A binder at this site faced a mixed chemical problem: helices and loops that exposed hydrophobic side chains alongside aspartates, an arginine and a lysine. Burying nonpolar surface generally pays, while stripping water from a charge is costly unless a partner replaces it. The target was a DUF3717 domain-containing protein from Rhizobiaceae, and the binder was a nanobody.

Target sequence: MSFLSDMALEQTEIDIVYRALDLWCREIGAPIDSTDGRDVATVLLALYKTGHTNETALLAAMRRINPEGPIPASR

Starting nanobody: EVQLVESGGGLVQPGGSLRLSCAASGVTSGTYAMGWFRQAPGKGREFVATHIKTRMIDRTNYADSVKGRFTISRDNAGNSVYLQMNSLRAEDTAVYYCLFLNIKVSRGLIVYEYWGQGTQVTVSS

Predicted starting complex, target first:
């Protein structure tokens, strides 16, 4: 299992994704602990895994995918 | 718990095709990120393809080295993801791994990364 565990995100990497998530959610007015927050987090994690490994790169990539932001949470 | 089982690897000549499958169990439908990564001998694991699905986003992404040759897809009703690999080259030789990302957002971000055991793809004359 040691080989596969080397691919797991470290806490510093999770913190990078969390900061991007927090900033995005604040901008759109959605609670992080919401359906919108989970959707955004999922996308940001995938973007991180594909090479967008800092906050600025994550947010830029997210804007290209969804230039108007995620659908605001109402749930 | 999530379990991922890859299959479909094998030995193939350059220019050939293979279709990899990743059967996922324990996966909740709706929002997900699934994908394929590969690791060649002596190299780190590299991104190949992803499928990201949310309520409003349904997007695939590919590494530049595989664009136009590989296609990621998913079963409509099932929890399986596929990688169709065409026009294979020696440089595609690697162990291919399926990845599924599950997350929980509360007072922080809890990330669950699920990887399969890998399936060997060898492209050789």

All structures and outcomes here were computed, with none measured in an assay. Numbering is sequential along each chain and follows no antibody scheme.

In the starting design, the first baseline, CDR3 laid Leu101, Ile103, Val105, Leu109 and Val111 across a largely hydrophobic face, and its Glu113 paired with target Lys49. Thr31 in CDR1 hydrogen-bonded to target Asp39, while Arg55 in CDR2 formed salt bridges with target Asp36 and Asp39.

Trial 1, Leu99Thr/Leu101Gly, gave a much poorer predicted binder. In CDR3, Leu101 had rested against target Leu45 and Lys49, while Leu99 only grazed that lysine. The variant could not be placed reliably, so its contacts were unknown, but glycine plausibly left a hydrophobic gap.

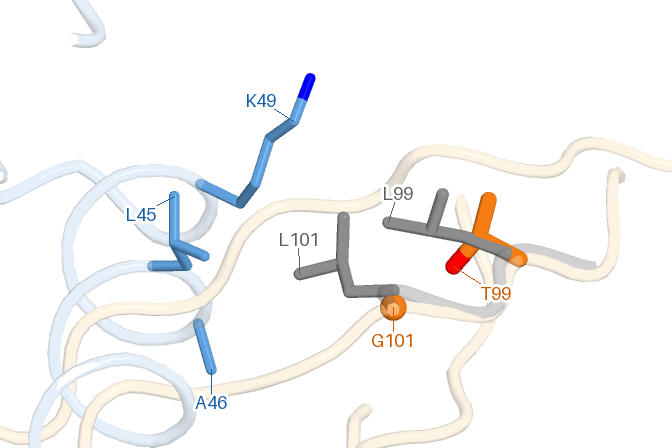
Leu101Gly and Leu99Thr laid onto the baseline pose near target Leu45, Ala46 and Lys49, with old side chains gray, new ones orange and target residues blue. Only one of the repeated predictions is pictured each time, with dashes for its possible hydrogen bonds; the discussion ignores those that don't recur across predictions.

In trial 2, Tyr32Glu/Leu99Phe/Glu113Leu was predicted to impair binding severely. Besides its salt bridge, binder Glu113 had touched target Ala8 and hydrogen-bonded to the backbone of target Leu9; Tyr32 in CDR1 had merely brushed target Thr42. No dependable pose emerged, though leucine could supply neither of the glutamate's polar interactions.

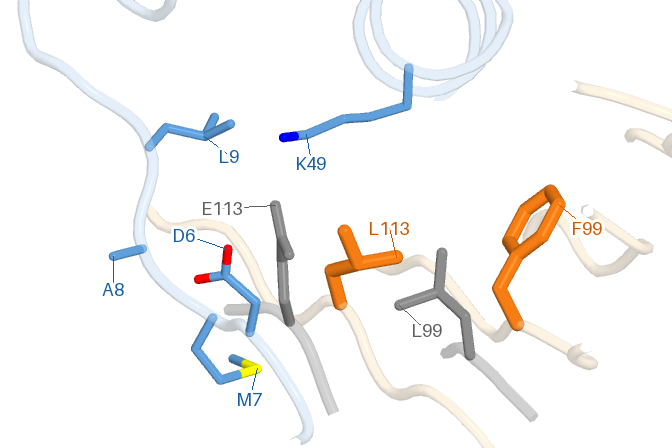
Glu113Leu and Leu99Phe with target Ala8, Leu9 and Lys49.

Trial 3, Tyr32Asp/Leu101Lys, produced a poorer predicted binder. Its placement was uncertain. Lysine at binder position 101 would have brought a positive charge beside target Leu45 and Lys49, a likely mismatch, although the new aspartate may also have mattered.

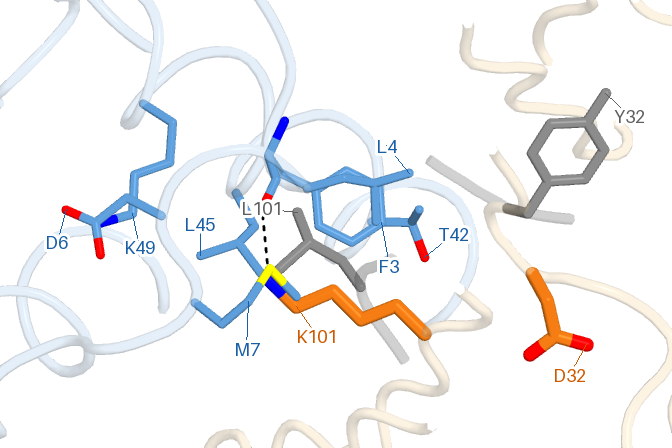
Leu101Lys and Tyr32Asp with target Thr42, Leu45 and Lys49.

Val105Asp/Glu113Lys, trial 4, was predicted to impair binding greatly. With no trustworthy pose, only the old contacts offered clues. Aspartate put a charge where binder Val105 had met target Ile32, and the reversal at 113 presumably turned attraction to target Lys49 into repulsion.

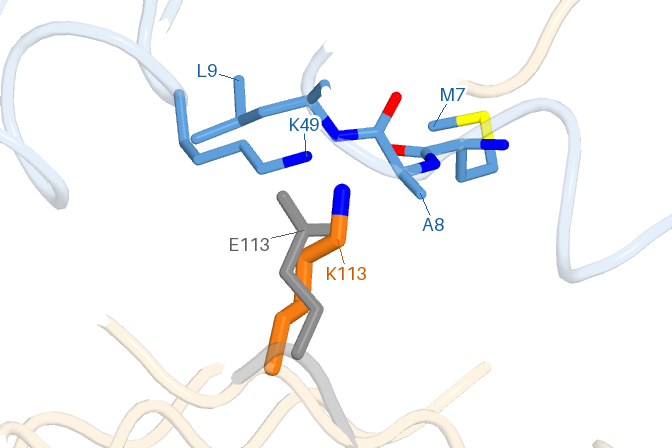
Glu113Lys laid onto the baseline pose near target Ala8, Leu9 and Lys49.

Trial 5 combined Thr54Ser/Leu99Arg/Leu101Gln and was a poorer predicted binder. Thr54 in CDR2 had leaned on target Asp39, and both leucines had bordered target Lys49. The new contacts were unresolved, but arginine and glutamine may have suited that lysine's hydrocarbon stem less well.

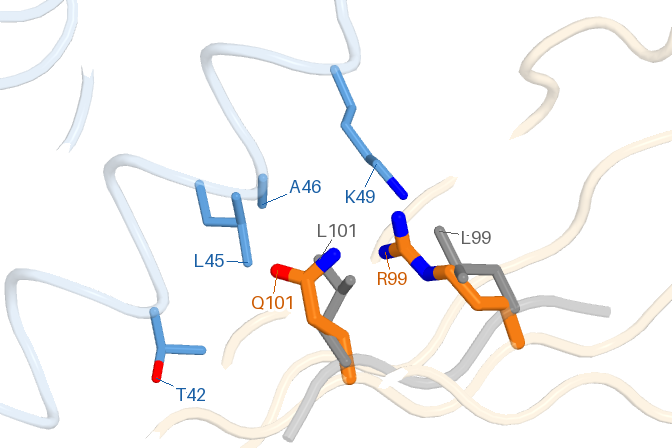
Leu101Gln and Leu99Arg with target Leu45, Ala46 and Lys49.

In trial 6, Ile52Gly/Thr54Ser was predicted to impair binding. Both mutations trimmed CDR2, where Ile52 had covered target Val43 and Ala46. Lost nonpolar packing was a reasonable explanation, though no reliable pose was available to support it.

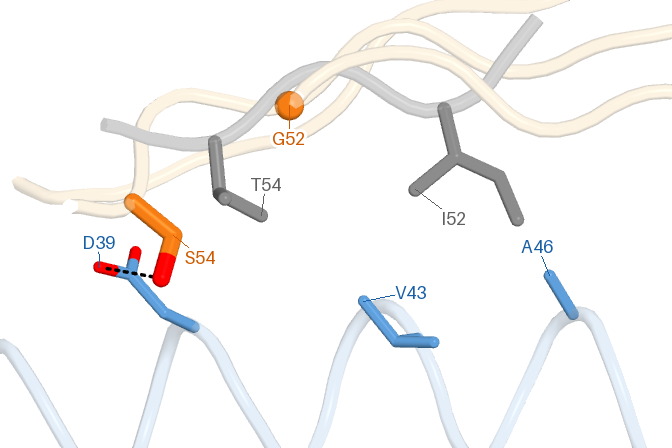
Thr54Ser and Ile52Gly with target Asp39, Val43 and Ala46.

Trial 7, Ala33Val/Ile103Val/Glu113Lys, yielded a far poorer predicted binder. Ala33 in CDR1 had lightly touched target Thr42 and Ala46, and binder Ile103 had sat against target Arg38, Ala41 and Leu45. The pose was again uncertain, and the charge reversal shared with trial 4 was the natural suspect.

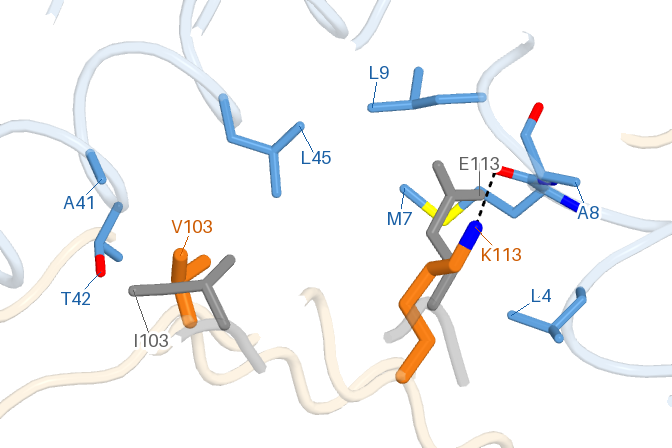
Glu113Lys and Ile103Val with target Ala8, Leu9, Ala41 and Leu45.

Trial 8, Thr31Ser/Ile103Val, was predicted to improve binding. Binder Ser31 kept the hydrogen bond to target Asp39 but gave up threonine's packing against target Asp39 and Thr42. Binder Val103 retained target Ala41 and Leu45 while releasing Arg38. Smaller side chains perhaps fitted this helix more comfortably, though neither mutation was tested alone. Both entered the baseline.

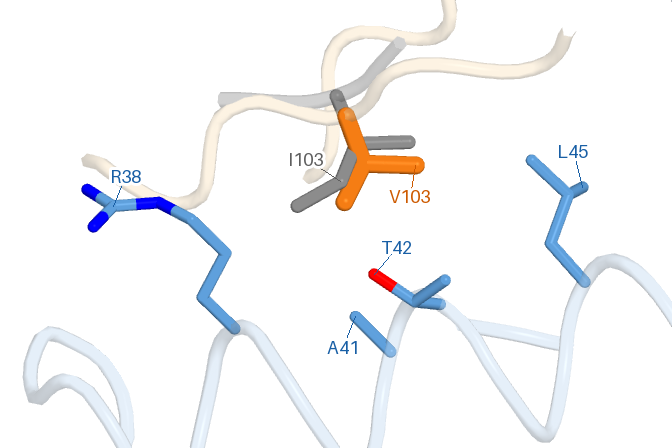
Ile103Val with target Arg38, Ala41, Thr42 and Leu45.

Ala33Met/Arg59Ile/Glu113Leu made trial 9 a much poorer predicted binder. Binder Met33 reached target Ala46, but Ile59 in CDR2, while still touching target Ile65, lost the hydrogen bond that arginine made to its backbone. Binder Leu113 kept only target Ala8, forfeiting the Leu9 hydrogen bond and Lys49 salt bridge, and binder Leu101 also left that lysine. Nonpolar contact apparently could not replace these polar links.

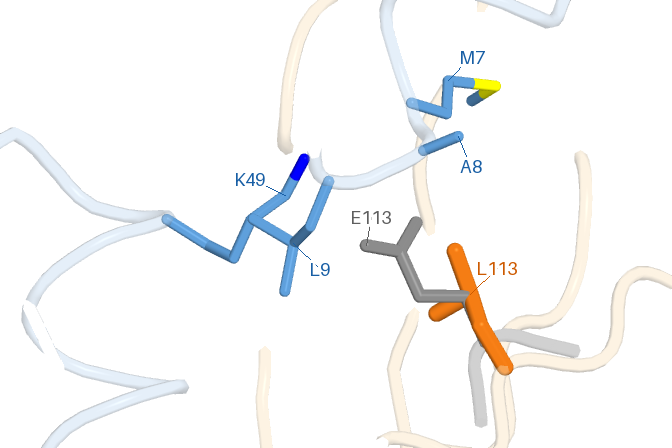
Glu113Leu with target Met7, Ala8, Leu9 and Lys49.

Trial 10, Gly30Ser/Met56Lys/Asn102Gly, gave a better predicted binder. None of the original residues, one in each CDR, had a steady target contact. Afterwards binder Ser30 grazed target Arg38, binder Gly102 grazed target Leu45, and Lys56 still had no lasting partner. Nearby, binder Ser31 gained packing with target Arg38 and a hydrogen bond to target Thr42, which binder Thr54 now touched too. However, binder Arg59 lost its backbone hydrogen bond, and binder Val111 left target Leu9. The gain may have come indirectly, through loop adjustment. All three mutations were carried forward.

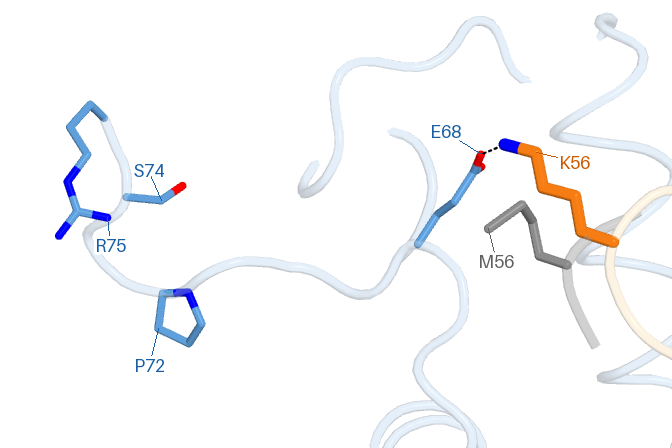
Met56Lys with target Glu68, Pro72, Ser74 and Arg75.

In trial 11, Thr50Ile/Val103Pro was predicted to improve binding. In CDR2, the binder's Thr50 had scarcely reached the target's Thr50, whereas isoleucine packed against both that residue and target Ala46. Binder Pro103 kept the contacts valine had by then, with target Arg38, Ala41, Thr42 and Leu45, and the interactions lost in trial 10 returned. Added hydrophobic burial and a stiffer CDR3 could each have contributed. The pair joined the baseline.

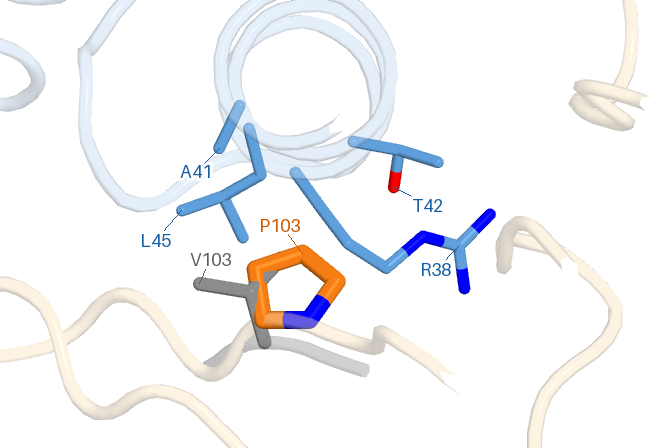
Val103Pro with target Arg38, Ala41, Thr42 and Leu45.

Trial 12, Ser30Ala/Ile52Arg/Arg59Tyr, was a poorer predicted binder. Position 30 changed little, but binder Arg52 held target Val43 without Ala46, and binder Tyr59 touched target Ile65 without the hydrogen bond. Binder Ile50 lost target Thr50, and binder Pro103 lost target Arg38. A new salt bridge from binder Lys56 to target Asp36 evidently did not compensate, perhaps because Arg52 brought charge onto a nonpolar patch.

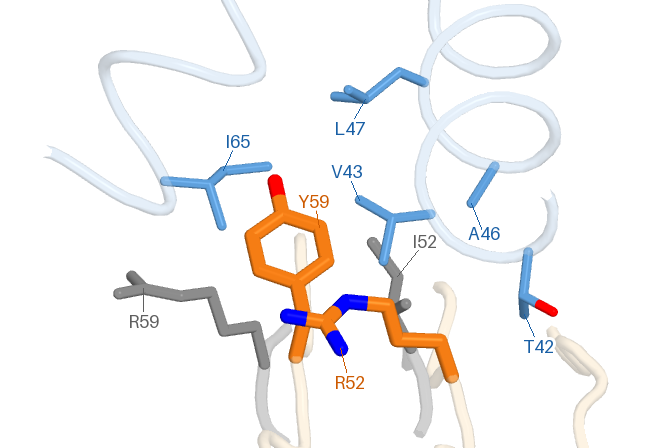
Ile52Arg and Arg59Tyr with target Val43, Ala46 and Ile65.

Ile52Leu/Lys56Tyr/Leu109Val, trial 13, was predicted to impair binding sharply. Binder Leu109 had nestled among target Ile14, Val17 and Tyr18, but the shorter valine made no stable contact. Binder Leu52 kept target Val43 and lost Ala46. The pose shifted: binder Tyr56 met target Pro70 and binder Leu101 met target Ala46, while binder Ser31 and Thr54 lost their links to target Thr42. Leu109 may have been an anchor, although its effect was not isolated.

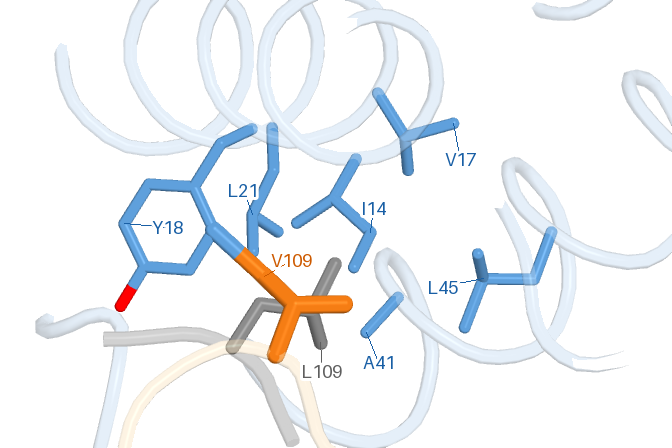
Leu109Val with target Ile14, Val17 and Tyr18.

Trial 14, Tyr32Arg/Thr54Lys/Arg55Asp, produced a far poorer predicted binder. Position 32 remained marginal. Binder Arg55 had touched target Thr35 and paired with Asp36 and Asp39, whereas Asp55 held nothing steadily, plausibly repelled by those carboxylates. Binder Lys54 took over both salt bridges, yet binder Ser31 lost target Arg38 and Thr42, and binder Ile50 lost target Thr50. Supplying the charge from a neighboring position seemed insufficient.

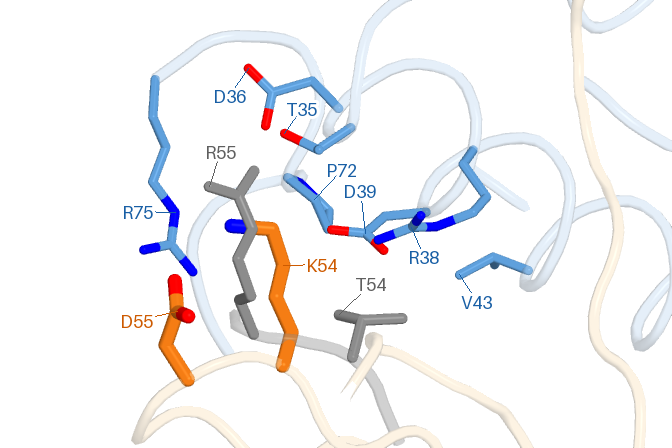
Thr54Lys and Arg55Asp with target Thr35, Asp36, Arg38 and Asp39.

In trial 15, Ile52Tyr/Arg59Lys/Leu99Tyr was predicted to impair binding. Binder Tyr52 kept target Val43 and Ala46 and added Ile65, and binder Tyr99 stayed against target Lys49. Binder Lys59 preserved the charge but not the hydrogen bond to target Ile65. Although some contacts formed elsewhere, binder Ile50, Leu101 and Pro103 lost target Ala46, Lys49 and Arg38, respectively. The bulky rings may have displaced their neighbors.

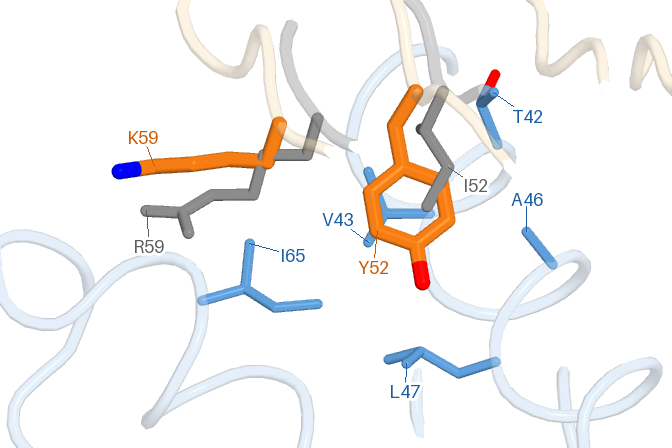
Ile52Tyr and Arg59Lys with target Val43, Ala46 and Ile65.

Trial 16, Leu101Tyr/Leu109Asn, gave a much poorer predicted binder, with no well-defined placement. Tyrosine may have crowded the space beside target Leu45 and Lys49, while polar asparagine probably could not replace leucine against target Ile14, Val17 and Tyr18.

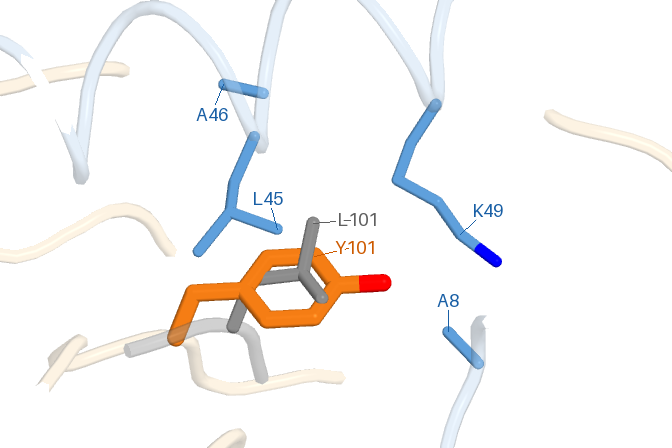
Leu101Tyr with target Ala8, Leu45, Ala46 and Lys49.

The best design was therefore the baseline from trial 11, carrying Gly30Ser/Thr31Ser/Thr50Ile/Met56Lys/Asn102Gly/Ile103Pro. It was a far better predicted binder than the start, with a confidently modelled interface.

Final nanobody: EVQLVESGGGLVQPGGSLRLSCAASGVTSSSYAMGWFRQAPGKGREFVAIHIKTRKIDRTNYADSVKGRFTISRDNAGNSVYLQMNSLRAEDTAVYYCLFLGPKVSRGLIVYEYWGQGTQVTVSS

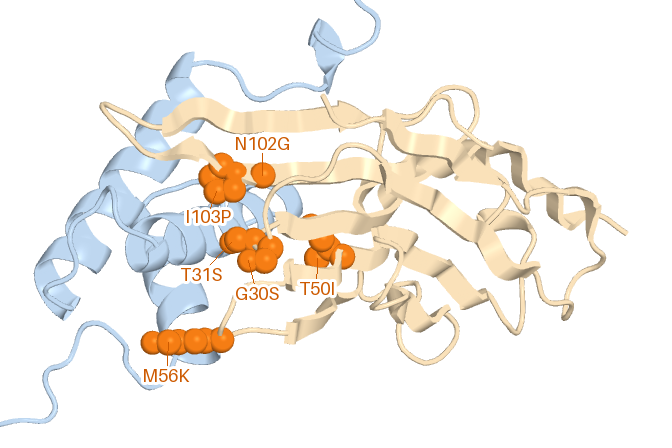
The whole final complex, with the target pale blue, the binder pale orange and side chains differing from the start as orange spheres.

The predictions favored aliphatic side chains of fitting size across the target's hydrophobic surface: binder Leu109 against target Ile14, Val17 and Tyr18, binder Leu101, Pro103 and Val111 around target Leu45, and binder Ile50 and Ile52 around target Ala46. At the margins they favored specific polar partners: acidic Glu113 for target Lys49 and the Leu9 backbone, basic Arg55 for target Asp36 and Asp39, Arg59 for target Ile65, and small, hydroxyl-bearing Ser31 for target Asp39 and Thr42.

Because mutations always came in groups, each positional preference remained an inference. With that limit, the predictions argued against removing or reversing the binder's charge at 113, putting an acid at 55, shortening Leu109, or exchanging Ile52 and Leu101 for glycine, charged residues or aromatic rings.